Scientist: The target is a DUF4397 domain-containing protein from Pseudomonadota: MNNPFANRSPSLSGPATDMLPVTPSDTVDLSKVAVALYIETGGNLSFVTVTGETRNIQVADFTILPVGATRVLNMGTTASGIHALTVN

The starting binder is this antibody Fv: VH: QITLKESGPTLVKPTQTLTLTCSFSGFSLSTGVTIVGWIRQPPGKALEWLALIFDNDHKGHTTSLKTRLTISKDTSKNQVVLTMTNMDPVDTATYYCARLGHDSYPNLELTFIWGQGTTVTVSS VL: ELVLTQPPSVSAAPGQKVTISCSGSSSNSDLEGVSWYQQLPGTAPKLLIYQDDQRPSGIPDRFSGSKSGTSATLGITGLQTGDEADYYCGTSPQGGSVGVFGGGTELTVL

Where do they meet?

Colleague: On target strands that include Asn44, Val48 and Gly52 through Gln58, and on the loops around target Asp26 and Met75. Binder residues carry HC or LC for heavy or light chain, numbered sequentially along each. The HC loops cover the strands and Met75, while the LC meets the Asp26 loop. Every structure and binding change here comes from a model's assessment of the interface, not from measurement.

Scientist: The first trial combines LC Gln51 to Asp and LC Gln54 to Glu, in CDR-L2. What happens?

Colleague: LC Gln51 touches target Ser25 and hydrogen-bonds to the Asp26 backbone, while LC Gln54 rests on target Thr27. The pair is predicted to be harmful. No reliable pose emerges, but added negative charge near target Asp26 may be repelled.

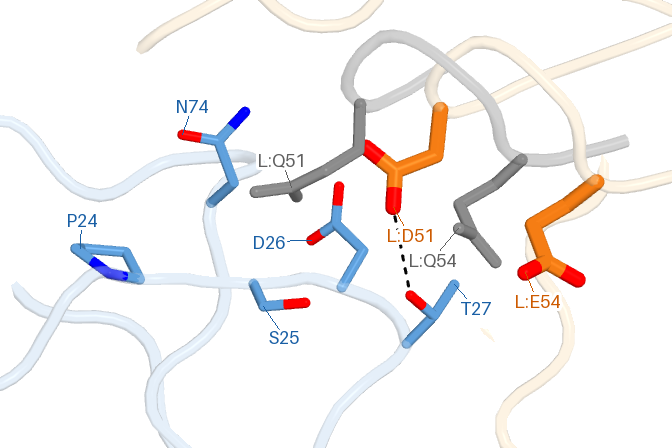
LC Gln51 to Asp and Gln54 to Glu, with old side chains gray, new ones orange, and target residues including Ser25, Asp26 and Thr27 blue. Here and below, any dashes link polar atoms that lie close in one sampled model; only those that persist from model to model count as bonds in the text.

Scientist: And LC Gln54 to Arg alone?

Colleague: Replacing that neighbor of target Thr27 is predicted to be harmless. Arginine keeps the contact, though HC His58 loses a hydrogen bond to target Gln58. The starting design remains the incumbent.

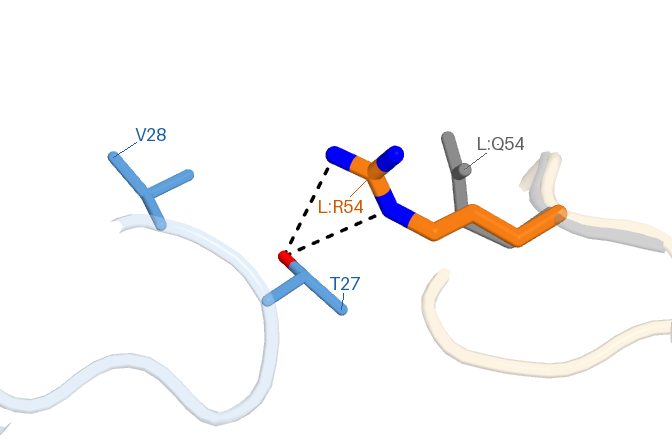
LC Gln54 to Arg beside target Thr27 and Val28, with the old binder laid onto the new pose.

Scientist: What about HC Val33 to Gln, in CDR-H1?

Colleague: The valine lies against target Ser46, Thr54, Arg55, Asn56 and Leu73. The mutation is predicted to improve binding and is carried forward. Glutamine still touches Thr54 and hydrogen-bonds to target Glu53, so an amide probably suits this largely polar patch better.

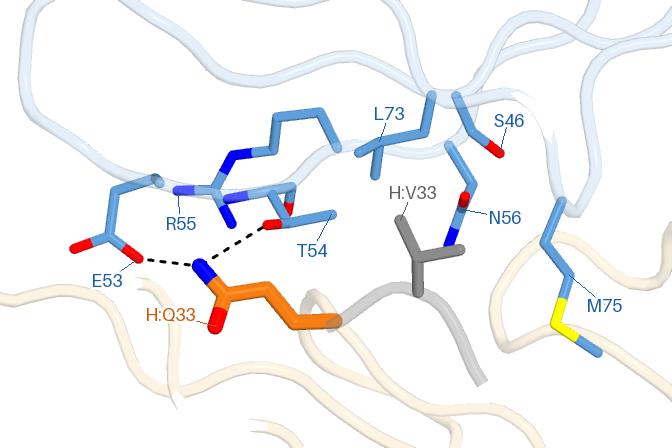
HC Val33 to Gln among target Ser46, Glu53, Thr54 and Asn56.

Scientist: Next, HC Leu108 to Gly with LC Gln94 to Asn?

Colleague: The leucine, in CDR-H3, leans on target Val48, and the glutamine, in CDR-L3, grazes target Asn74. The predicted effect is strongly negative, with no dependable pose. Lost hydrophobic contact is a plausible cause, though this trial cannot separate the mutations.

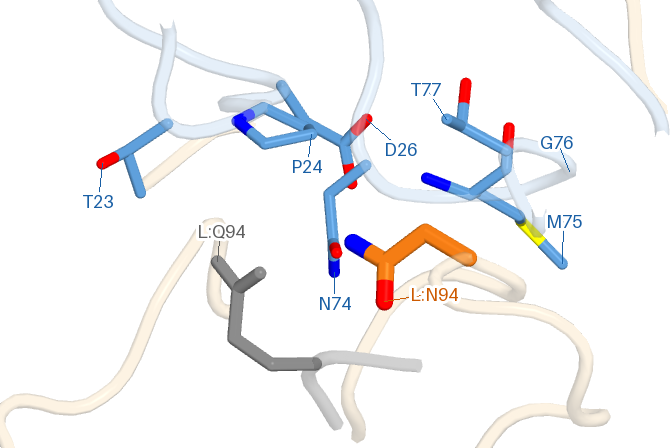
LC Gln94 to Asn near target Pro24 and Asn74, with the variant laid onto the earlier pose.

Scientist: Suppose those positions change differently, HC Leu108 to Trp and LC Gln94 to Leu?

Colleague: The same contacts with target Val48 and Asn74 are at stake. This variant is expected to be a weaker binder. Its placement is uncertain, but tryptophan may be too bulky, or leucine may suit the polar loop poorly.

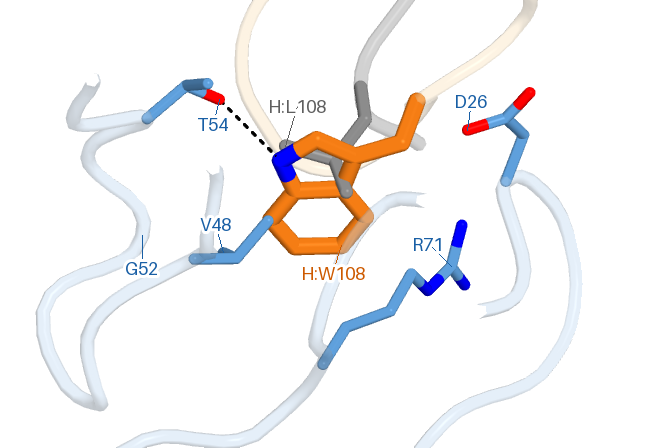
HC Leu108 to Trp near target Val48 and Arg71.

Scientist: How does HC Asp55 to Ser fare, in CDR-H2?

Colleague: The aspartate hydrogen-bonds to target Asn56. The mutation is predicted to impair binding severely. The model settles on no pose, but serine may be too short to reach that partner.

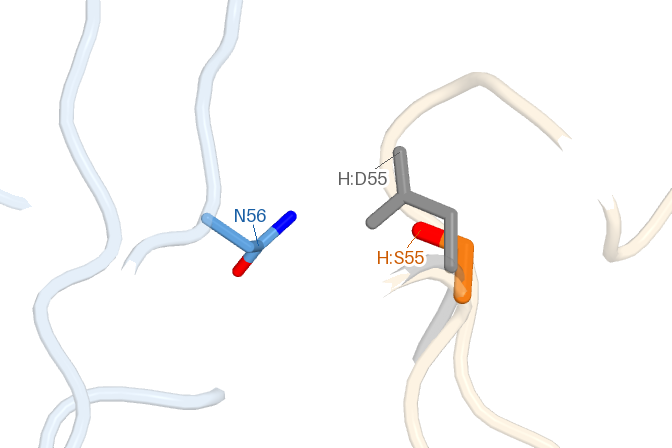
HC Asp55 to Ser beside target Asn56.

Scientist: What of HC Gln33 to Val with LC Gln94 to Asn?

Colleague: HC Gln33 engages target Glu53 and Thr54, and LC Gln94 brushes target Asn74. The predicted effect is negative. The new contacts are unresolved, but valine cannot make a side-chain hydrogen bond, which fits the earlier comparison at HC 33.

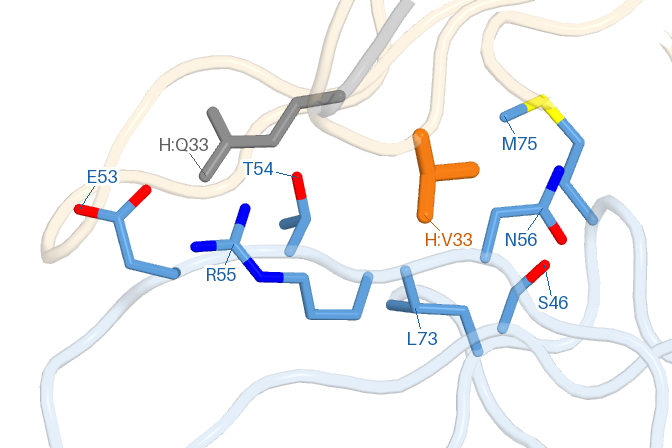
HC Gln33 to Val among target Ser46, Glu53 and Thr54.

Scientist: And HC Gly32 to Glu with HC Leu108 to Trp?

Colleague: The glycine, in CDR-H1, only skims target Arg55 and Asn56, while the leucine meets target Val48. Together they are predicted to be very harmful, leaving no trustworthy pose. Either larger side chain might crowd the interface.

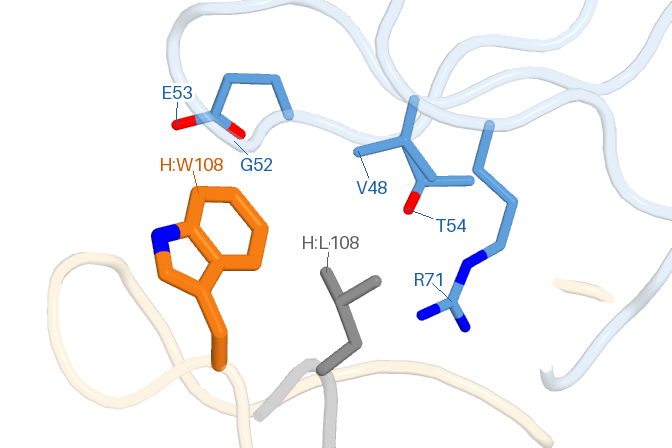
HC Leu108 to Trp near target Val48 and Arg71, with the variant laid onto the earlier pose.

Scientist: What follows from HC Asn56 to Gln with HC His102 to Leu?

Colleague: HC Asn56, in CDR-H2, hydrogen-bonds to target Asn44 and touches target Asn56. The histidine, in CDR-H3, just reaches target Thr54. This is expected to be a much weaker binder. Disrupted polar contacts could be responsible, but without a clear pose that is a guess.

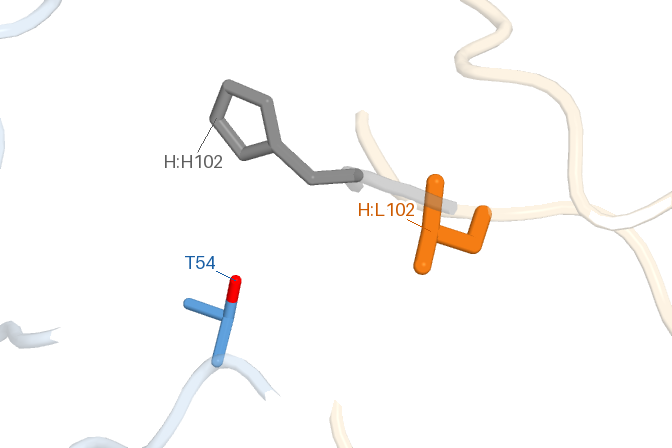
HC His102 to Leu beside target Thr54, with the variant laid onto the earlier pose.

Scientist: Then HC Asp55 to Gln with HC Leu100 to Ile?

Colleague: The aspartate bonds to target Asn56, and the leucine, in CDR-H3, sits against target Met75. The pair is predicted to be helpful, and both enter the incumbent. HC Gln55 hydrogen-bonds to the side chain and backbone of target Asn56, HC Ile100 keeps the Met75 contact, and HC Asn56 gains a bond to target Asn56. The richer network may explain the result, although neither mutation is tested alone.

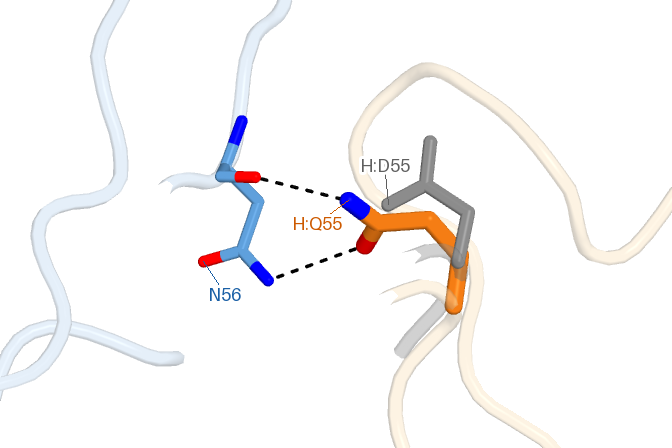
HC Asp55 to Gln beside target Asn56.

Scientist: How about HC Tyr105 to Ser with LC Ser92 to Thr?

Colleague: The tyrosine, in CDR-H3, touches target Gly52 and shares a backbone hydrogen bond with it. LC Ser92, in CDR-L3, grazes target Met75. The predicted effect is positive, so both are kept. The new residues preserve those contacts, and HC Gln33 now also rests on Met75. The ring seems dispensable, but the contacts leave the gain largely unexplained.

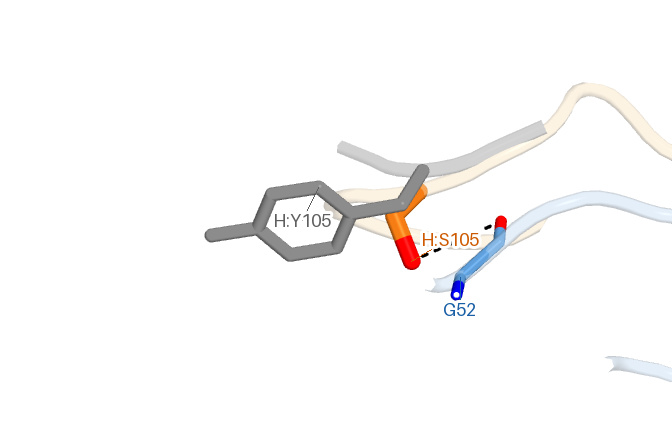
HC Tyr105 to Ser beside target Gly52.

Scientist: Also in CDR-H3, what do HC Ser104 to Gly and HC Leu110 to Ile do?

Colleague: The serine hydrogen-bonds to target Glu53 and the Thr54 backbone, while the leucine lightly touches target Met75. The pair is predicted to impair binding greatly. Isoleucine meets target Asp26 and Met75, but glycine holds no steady contact, and the backbones of HC Gln33 and HC His102 lose their bonds to Thr54. The serine may anchor that network.

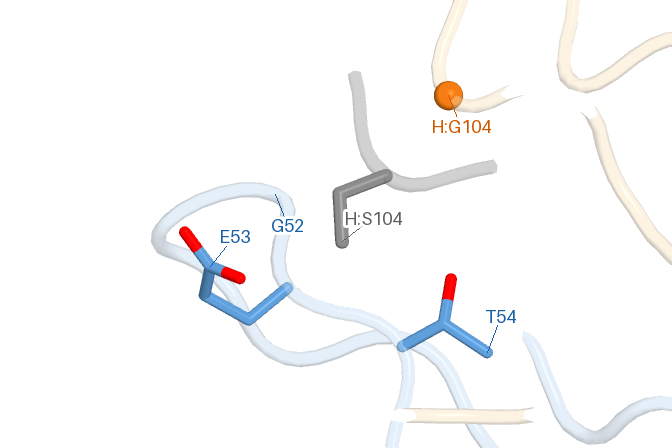
HC Ser104 to Gly beside target Gly52, Glu53 and Thr54.

Scientist: What about HC Leu108 to Gly by itself?

Colleague: In the incumbent, the leucine lies against target Val48 and Arg71. The mutation is predicted to be very harmful, and no reliable pose results. This isolates the position: glycine probably removes needed packing and may loosen the loop.

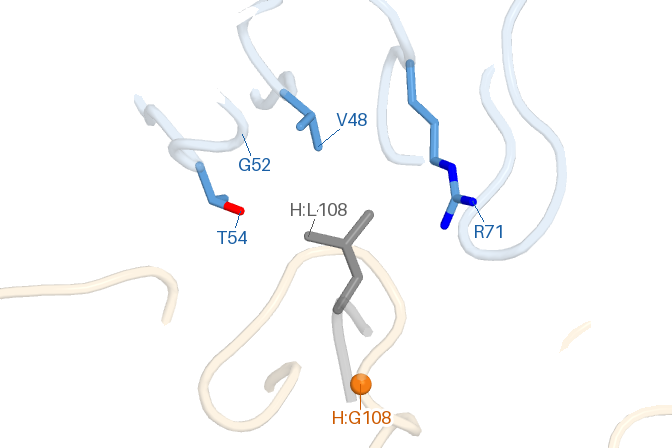
HC Leu108 to Gly near target Val48 and Arg71.

Scientist: And HC Asn56 to Gln by itself?

Colleague: That asparagine bridges target Asn44 and Asn56 with hydrogen bonds. The predicted effect is strongly negative. The pose is uncertain, but since the amide is retained, the extra length probably spoils the geometry.

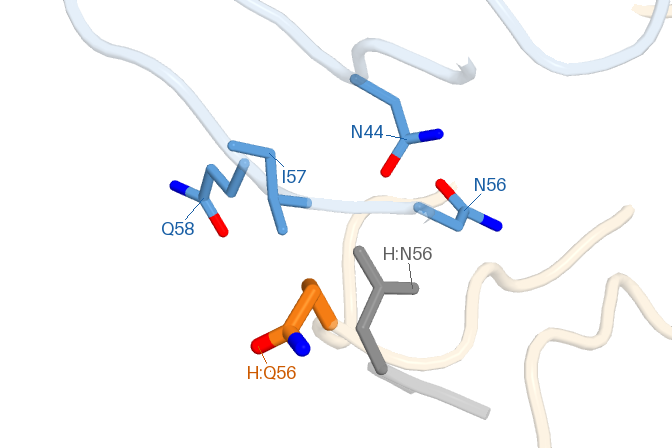
HC Asn56 to Gln near target Asn44, Asn56 and Gln58.

Scientist: What comes of HC Gln33 to Val with HC Gln55 to Glu?

Colleague: HC Gln33 now hydrogen-bonds with target Ser46, Thr54 and the Met75 backbone, and HC Gln55 with target Asn56. The variant is expected to be a far weaker binder. Valine merely rests on target Thr54, Arg55 and Asn56, and glutamate hardly meets Asn56. Neither side chain can donate a hydrogen bond, which likely matters here.

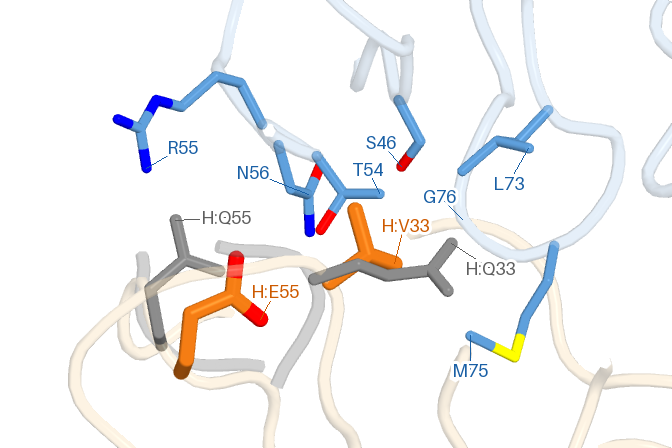
HC Gln33 to Val and Gln55 to Glu among target Ser46, Thr54, Asn56 and Met75.

Scientist: How does HC Ile35 to Ala fare, in CDR-H1?

Colleague: The isoleucine presses against target Met75. The mutation is predicted to improve binding and joins the incumbent. Alanine has no lasting target contact, and LC Gly95 loses backbone bonds to target Asn74 and Gly76. However, HC Gln33 gains packing against target Ser46 and Asn56, and HC His102 against target Leu73. Less bulk may let these neighbors settle closer.

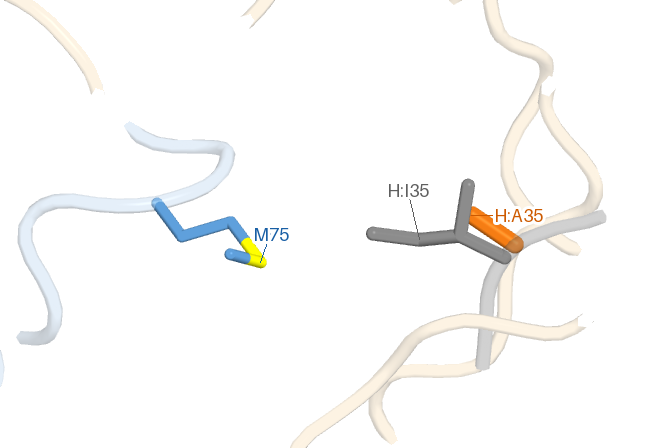
HC Ile35 to Ala beside target Met75.

Scientist: And LC Gln51 to Trp with LC Asp52 to Ser?

Colleague: The glutamine touches target Asp26 and Thr27 and bonds to the Asp26 backbone, while LC Asp52 skims Thr27. The predicted effect is neutral, so the incumbent stays. Serine makes no steady contact, and tryptophan lies against both target residues, perhaps offsetting the missing hydrogen bond.

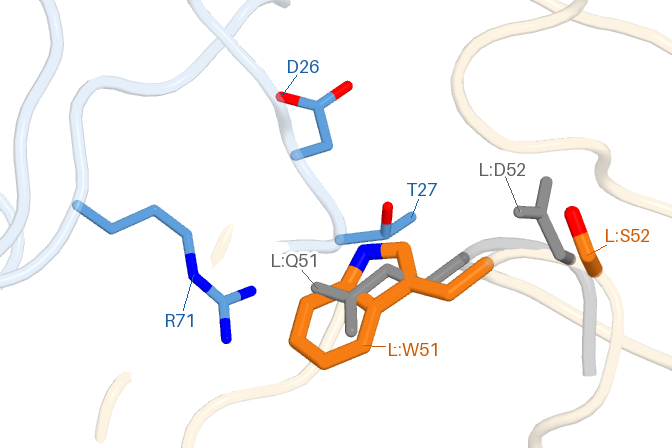
LC Gln51 to Trp and Asp52 to Ser near target Asp26, Thr27 and Arg71.

Scientist: Which design ranks best overall?

Colleague: The one with HC Gln33, Ala35, Gln55, Ile100 and Ser105, plus LC Thr92. Its interface is confidently modelled, and it is expected to be a far stronger binder than the start: VH: QITLKESGPTLVKPTQTLTLTCSFSGFSLSTGQTAVGWIRQPPGKALEWLALIFQNDHKGHTTSLKTRLTISKDTSKNQVVLTMTNMDPVDTATYYCARIGHDSSPNLELTFIWGQGTTVTVSS VL: ELVLTQPPSVSAAPGQKVTISCSGSSSNSDLEGVSWYQQLPGTAPKLLIYQDDQRPSGIPDRFSGSKSGTSATLGITGLQTGDEADYYCGTTPQGGSVGVFGGGTELTVL

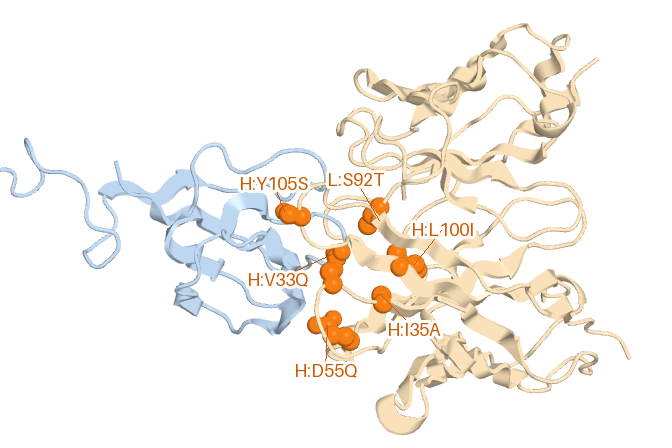
The final complex, with the target pale blue, the binder pale orange and side chains that differ from the start as orange spheres.

Scientist: So what does this target want from a binder?

Colleague: On the strands, the predictions favor neutral hydrogen-bonding side chains of suitable length. HC Gln33 links target Ser46 to the Met75 backbone, HC Gln55 reaches target Asn56, and the shorter HC Asn56 bridges target Asn44 and Asn56. HC Ser104 and Ser105 follow target Gly52 through Thr54. The evidence for HC Gln55 and both serines comes from paired mutations.

They also favor aliphatic packing, with HC Leu108 against target Val48 and Arg71, HC Ile100 and Leu110 against target Met75, and a small residue at HC 35. CDR-L2 appears more tolerant, though adding acids at both LC 51 and 54 is disfavored. The predictions also argue against valine at HC 33, serine at HC 55, glutamine at HC 56 and glycine at HC 108. Less certainly, they disfavor glutamate at HC 55, glycine at HC 104 and tryptophan at HC 108.